Biochemist: The target is a DUF4426 domain-containing protein from Gammaproteobacteria: MALPAFAGGSINSGNYVLHYSAVNSLQIPQAVADSNGIDRAGDTAIVMITLQKPTSDAPLNAVPADVTGSARSLMGERKTLSFKRVENAGSVYALAPVAIEDEQTLTFDLNVRAADGRATIPVQFNQTFYTR

The starting nanobody, numbered sequentially along its chain, is: EVQLVESGGGLVQPGGSLRLSCTASGMISNIIAMGWYRQAPGNQRELAATILNNGNAVYADSVKGRFTISRDKNTVYLQMNSLKPEDTAVYYCHLHLKVGIFSFENYWGQGTQVTVSS

This is the structural model for those sequences.
Amino acid sequence: MALPAFAGGSINSGNYVLHYSAVNSLQIPQAVADSNGIDRAGDTAIVMITLQKPTSDAPLNAVPADVTGSARSLMGERKTLSFKRVENAGSVYALAPVAIEDEQTLTFDLNVRAADGRATIPVQFNQTFYTR
Amino acid sequence: EVQLVESGGGLVQPGGSLRLSCTASGMISNIIAMGWYRQAPGNQRELAATILNNGNAVYADSVKGRFTISRDKNTVYLQMNSLKPEDTAVYYCHLHLKVGIFSFENYWGQGTQVTVSS
């Protein structure tokens, strides 16, 4: 059974649609993790950014993006995120691992820069994680 | 299974108007965009108009000011005014869904013919 909730959302900025997600890596099915170069571990969450744009000749296509930012705890501790670009079957994502503790809430502060140079999109969201 | 049902095409004279509609049915969740792409004989399919889930509309330059896209739940409409012979094409309804954390799906209607001819 597929996971029932997406831990994230979508933001529209001009003609771009940005999808963000943050989930415990163990909640990602193994086949999906393997296809995306994800090491599943109970103390690790994956932050994912997908950027899309309609074009004149195709529906919403993935646009490569450079993502920078951090995760901060409720107590103010801040962890800088290291995003890598992943290409799979014609799709492009930006993924970053982040260490998590059980019942920890993290706030993500990200800047997403489209590789075509035409947009920089600020993203802020929070997520509570569980390691068990 | 997702189904798209289009209507509203036809033959009109230059300067005329048509209104296309398309209703999505089936297991519809997390709509990202609905819109219309068109394909004239001998050409590749191209965007005419699409509307994003926040209500923002994106138009091809060739139709700006003449076409208006709107959406009511699972139904998308394209009001086409001041039609020109170069608007003649098969118009395909398009639906873009997010179906998983890493997964998106595109669905296409069967197409409806729009012909602008005197």
């Amino acid at each position: 059974m597929a996971l029932p909730a997406f831990a994230g959302g979508s933001i529209n900025s001009g003609n771009y649609v940005l999808h963000y997600s943050a989930v415990n890596s163990l909640q990602i099915p193994q086949a999906v993790a393997d296809s995306n170069g994800i090491d599943r571990a109970g103390d690790t969450a994956i932050v994912m950014i997908t950027l899309q744009k309609p074009t004149s000749d195709a529906p919403l296509n993935a646009v490569p993006a450079d993502v920078t930012g951090s995760a901060r705890s409720l107590m103010g501790e801040r962890k800088t995120l290291s995003f890598k670009r992943v290409e799979n079957a014609g799709s492009v994502y930006a993924l970053a691992p982040v260490a998590i503790e059980d019942e920890q809430t993290l706030t993500f502060d990200l800047n997403v820069r489209a590789a075509d140079g035409r947009a920089t999109i600020p993203v802020q969201f929070n997520q509570t994680f569980y390691t068990r | 299974e997702v189904q798209l049902v289009e209507s509203g095409g036809g033959l009109v004279q230059p300067g005329g108007s048509l209104r296309l509609s398309c209703t999505a049915s089936g297991m519809i969740s997390n709509i990202i965009a609905m819109g219309w792409y068109r394909q004239a004989p001998g050409n590749q399919r191209e965007l005419a108009a699409t509307i994003l889930n926040n209500g923002n509309a994106v138009y091809a330059d060739s139709v700006k000011g003449r076409f208006t896209i709107s959406r009511d739940k699972n139904t998308v409409y394209l009001q086409m005014n001041s039609l020109k012979p170069e608007d003649t094409a098969v118009y395909y309804c398009h639906l873009h869904l997010k179906v998983g954390i890493f997964s998106f799906e595109n669905y296409w209607g069967q197409g409806t013919q729009v012909t602008v001819s005197s």

Structural biologist: Every structure and effect on binding here is predicted rather than measured.

Biochemist: Would swapping the starting design for the L52D variant, in CDR2, improve our binder?

Structural biologist: No, it's a predicted setback. Leucine rests against target N12 and V17, whereas with aspartate the nanobody cannot be placed reliably. A charge probably suits that partly nonpolar spot poorly.

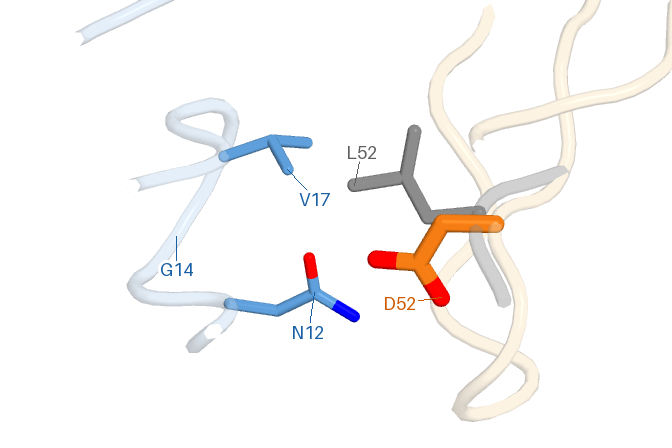
L52D overlaid on the earlier pose, with the old side chain gray, the new one orange, and target N12, G14 and V17 blue. In every panel, a dashed line is a polar contact in that particular model; a bond that most other predictions lack is treated as absent in the text.

Biochemist: How does predicted affinity change with F104L, in CDR3?

Structural biologist: It falls. The phenylalanine lies against target H19, T50 and Q52, and leucine leaves the binding mode uncertain. A broad, flat ring may cover those residues better than a branched chain.

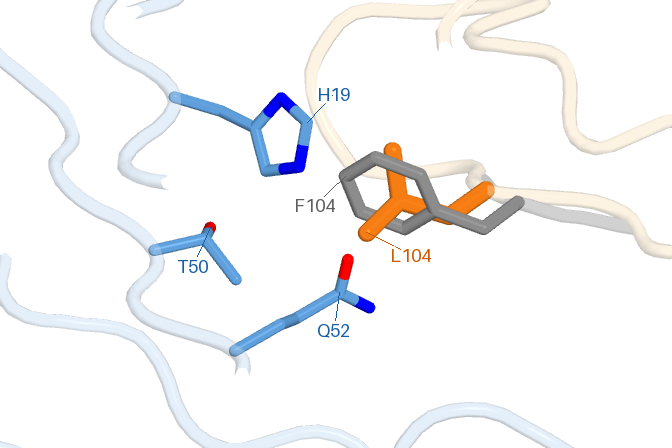
F104L beside target H19, T50 and Q52.

Biochemist: What is the expected effect of L52W?

Structural biologist: It's expected to diminish binding. Tryptophan keeps the position hydrophobic, yet no convincing complex emerges. Its double ring may be too bulky for leucine's place beside target N12 and V17.

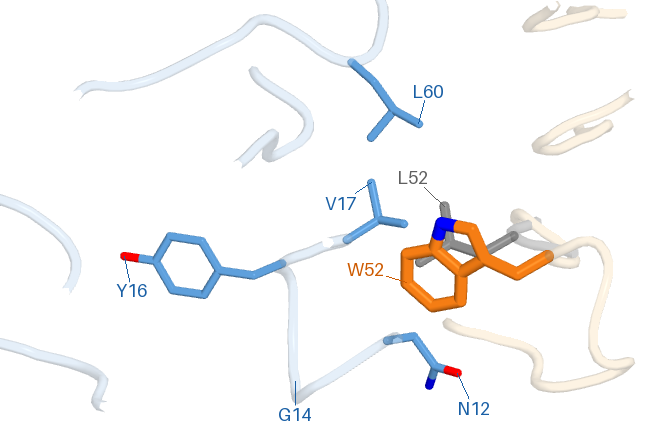
L52W near target N12, V17 and L60.

Biochemist: Would N54G, in CDR2, be an improvement?

Structural biologist: Yes, a large predicted improvement, and this becomes the parent for further trials. Asparagine touches and hydrogen-bonds to target N12. Glycine bonds to it through the backbone, while neighbouring binder N53 gains a hydrogen bond to target S10. Glycine's flexibility plausibly lets the loop settle against that strand.

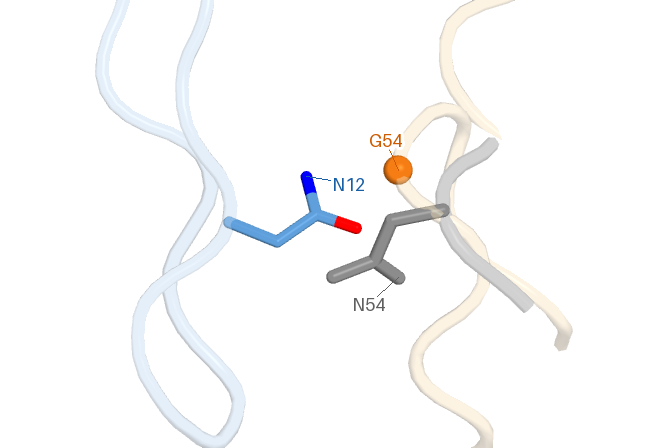
N54G beside target N12.

Biochemist: Describe the change in predicted affinity from A33G/V99F/I101P.

Structural biologist: It falls sharply, with no dependable placement. In the parent, CDR1's A33 touches target L60, CDR3's I101 touches target M48, and V99 has no consistent partner. Glycine removes a methyl group, phenylalanine adds bulk and proline constrains the backbone, but their effects can't be separated.

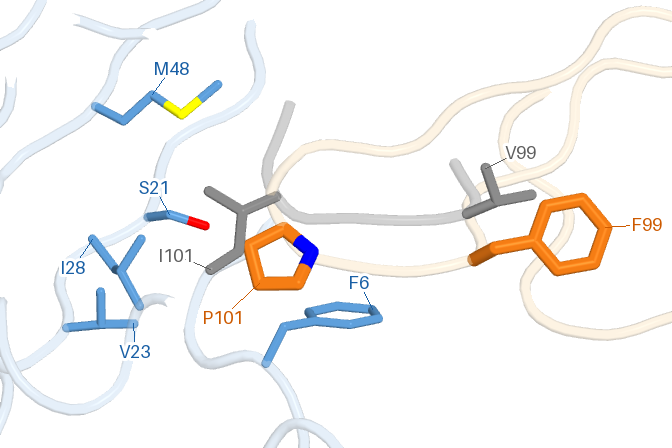
I101P and V99F near target F6, V23 and M48.

Biochemist: What should I expect from I32V, in CDR1?

Structural biologist: It's expected to enhance binding, and it joins N54G in the parent. Valine is one carbon smaller but meets the same target residues, V17, H19 and L60, so the contacts don't explain the gain.

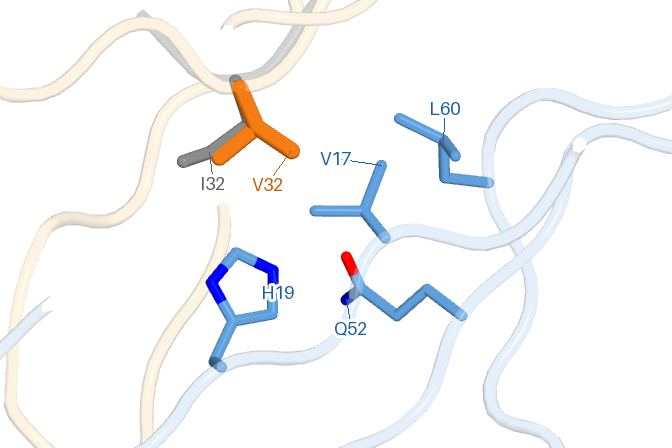
I32V among target V17, H19 and L60.

Biochemist: Would trading the parent for the V58M variant help?

Structural biologist: No, it's a large predicted setback. Both side chains touch target N15 and P54, but elsewhere in CDR2, N53 loses its hydrogen bonds to target S10 and N12, and G54 loses its bond to N12. The longer methionine may push the loop out of position.

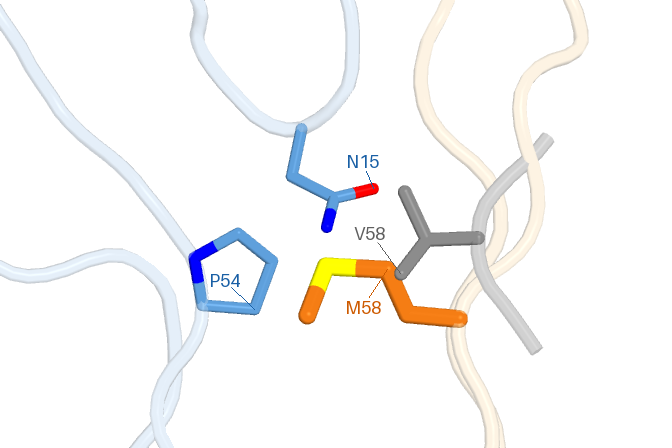
V58M beside target N15 and P54.

Biochemist: What happens to predicted affinity with G54I/K98R/F102L?

Structural biologist: It drops steeply. In CDR3, F102 reaches target I28, V32, N36, I38, M48 and Y93, while leucine keeps only the last two. Binder I54 retains the backbone bond to target N12 and touches I11, but binder N53 lets go of target S10. Arginine leans more fully on target H19 than lysine does. The losses seem to outweigh the additions, though no single replacement can be blamed.

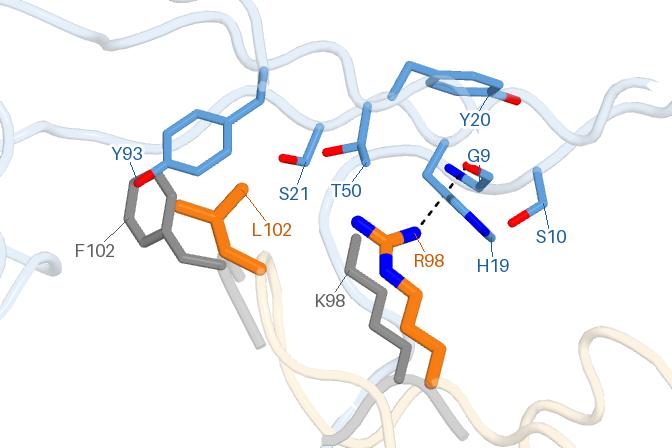
F102L and K98R near target H19, T50 and Y93.

Biochemist: And the expected effect of V32Q/N53L/F102K?

Structural biologist: Greatly diminished binding is expected, and the complex becomes uncertain. Glutamine brings polarity to valine's contact with target V17, H19 and L60. Leucine's side chain cannot hydrogen-bond to target S10 or N12, and lysine puts a charge in phenylalanine's mostly hydrophobic site. Any of these could contribute.

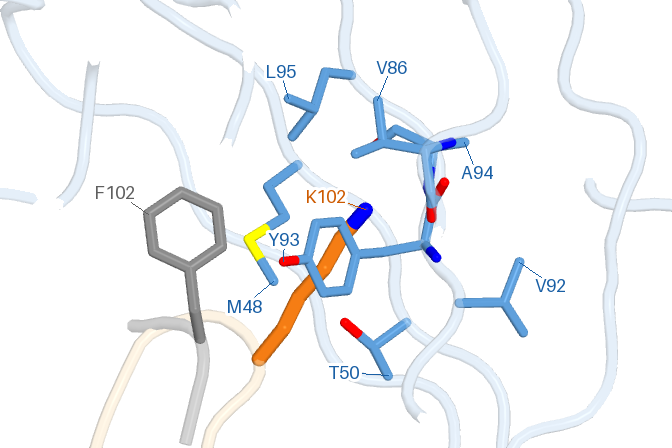
F102K overlaid on the earlier pose, near target M48, T50 and Y93.

Biochemist: Would F102M improve on the parent?

Structural biologist: No, it's predicted to be a lateral change, so the parent stays. Methionine keeps only target M48 and Y93 of the ring's partners, and binder N106 loses contact with target P59. New hydrogen bonds from M102's backbone to target N88 and Y93 may compensate.

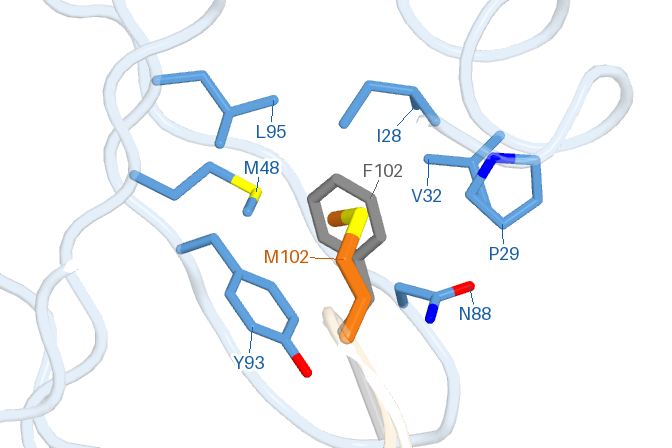
F102M among target I28, M48, N88 and Y93.

Biochemist: Describe what I101Y does to predicted affinity.

Structural biologist: It holds about steady, and the replacement isn't kept. Tyrosine meets target F6, V23 and M48 just as isoleucine does, and binder K98 gains contact with target H19. This CDR3 position apparently has room for a ring without profiting from it.

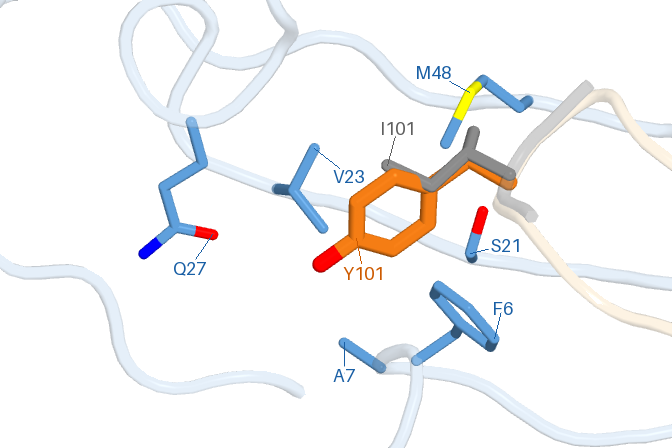
I101Y near target F6, V23 and M48.

Biochemist: What is L52F expected to do?

Structural biologist: It's expected to diminish binding greatly. In this parent, leucine touches target N12, N15 and V17, and phenylalanine trades V17 for L60. The hydrogen bonds from binder N53 and G54 to the target's S10 and N12 strand disappear, suggesting that the ring displaces the loop.

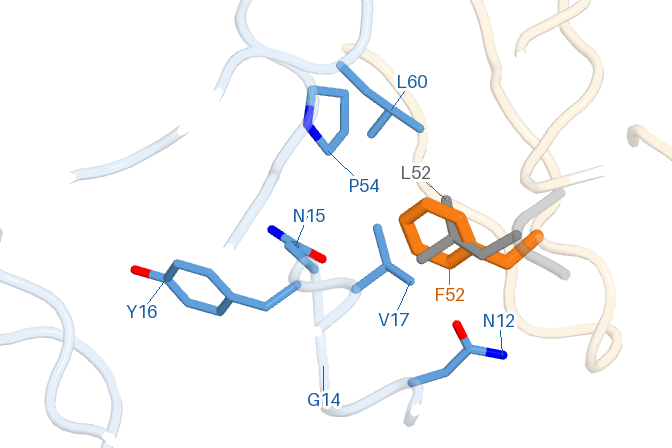
L52F among target N12, N15, V17 and L60.

Biochemist: Would switching to L52Q improve the binder?

Structural biologist: No, a large setback is predicted. Glutamine keeps target N12 and V17 but loses N15. Binder V32 also parts from target V17, binder L47 stops packing against target S56, and binder N53 loses its bond to target S10. A polar amide in place of leucine seems to disturb the fit well beyond its own site.

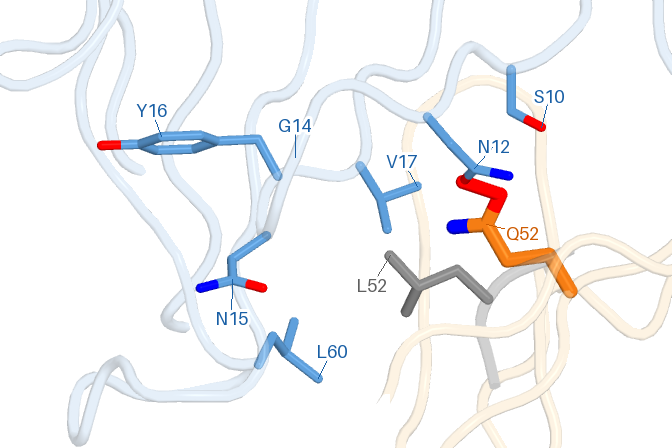
L52Q near target S10, N12, N15 and V17.

Biochemist: How does predicted affinity respond to F102N?

Structural biologist: It falls. Asparagine still touches target M48 and Y93 and adds a hydrogen bond to target T50, but gives up target I28, V32, N36 and I38. That bond probably can't repay the lost hydrophobic coverage.

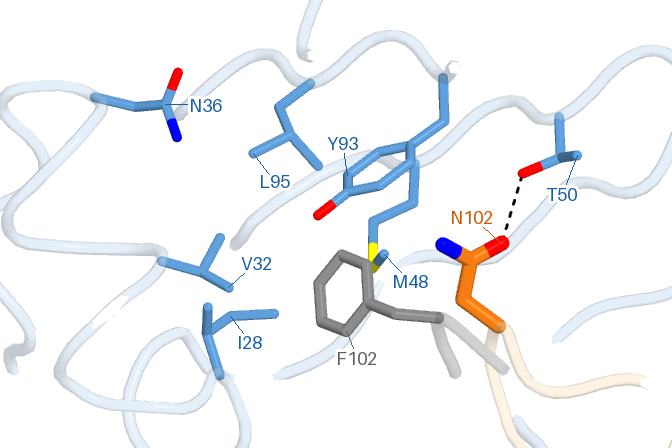
F102N among target I28, M48, T50 and Y93.

Biochemist: What effect do you expect from V99R/I101L/F102M, all in CDR3?

Structural biologist: They're expected to enhance binding, and all three are carried forward. R99, like valine, has no stable target contact. L101 keeps target V23 and M48 but loses F6. M102 gives up target I28, N36 and I38, but lies against target V32, M48, N88 and Y93, with its backbone hydrogen-bonded to the last two. Binder N106 leaves target P59. F102M alone is about neutral, so the gain presumably involves the other replacements, though the contacts don't show how.

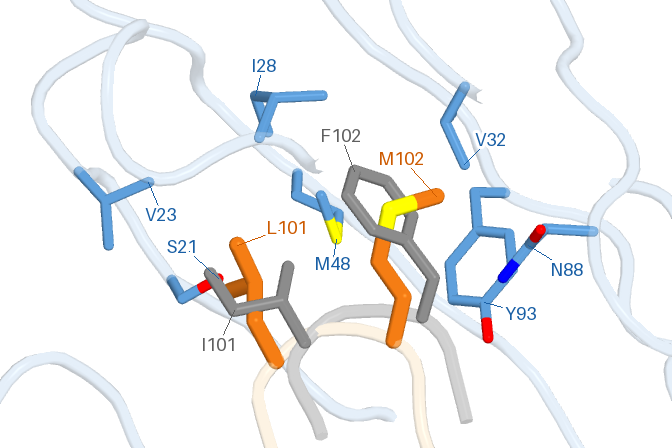
F102M and I101L near target V23, V32, M48, N88 and Y93.

Biochemist: Would the N56D/S103G/F104L variant improve on that parent?

Structural biologist: No, it's a large predicted setback, without a trustworthy bound arrangement. In the parent, CDR2's N56 touches target N12 and hydrogen-bonds to the backbone of target G14. Binder S103 only grazes target Y93, while F104 covers target H19, T50, Q52 and Y93. F104L is suspect because it hurts on its own in the starting design, but the added charge and flexibility may also matter.

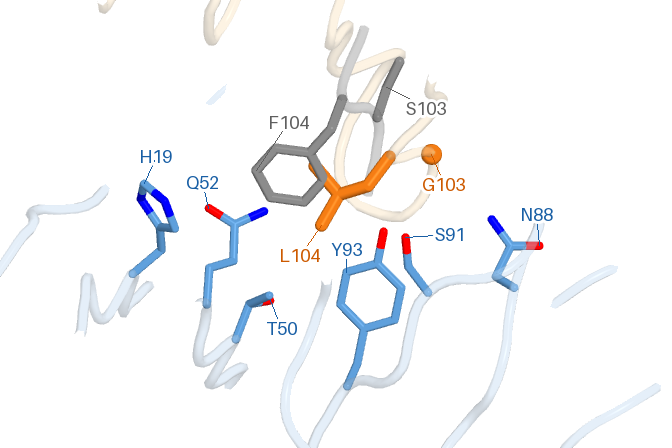
F104L and S103G near target H19, T50, Q52 and Y93.

Biochemist: Which design comes out best overall?

Structural biologist: The one carrying I32V/N54G/V99R/I101L/F102M, which has a confidently modelled interface and is predicted to bind far better than the start: EVQLVESGGGLVQPGGSLRLSCTASGMISNIVAMGWYRQAPGNQRELAATILNGGNAVYADSVKGRFTISRDKNTVYLQMNSLKPEDTAVYYCHLHLKRGLMSFENYWGQGTQVTVSS

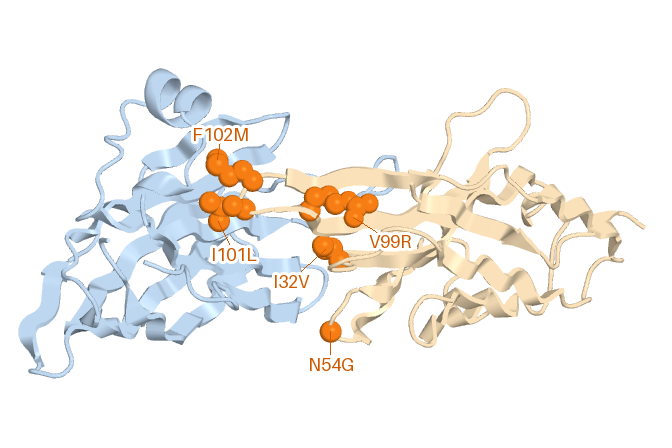
The final complex, with the target pale blue, the binder pale orange and the side chains that differ from the start as orange spheres.

Biochemist: What does this target want from a binder?

Structural biologist: The predictions favor a CDR2 that hydrogen-bonds to target S10 and N12, with asparagine at 53 and glycine at 54. Around it they favor modest aliphatic side chains: leucine at 52 and valine at 32 against target V17, and valine at 58 against target N15 and P54.

In CDR3 they favor an aromatic ring at 104 over target H19, T50 and Q52, a hydrophobic residue at 101 near target V23, and phenylalanine or methionine at 102 against target M48 and Y93. Binder Y37, L47, H94, H96 and W108 hold the target loop from S56 to L60, though no trial tests them.

They disfavor charged, polar or aromatic replacements at 52, methionine at 58, a short polar side chain at 102, and leucine at 104.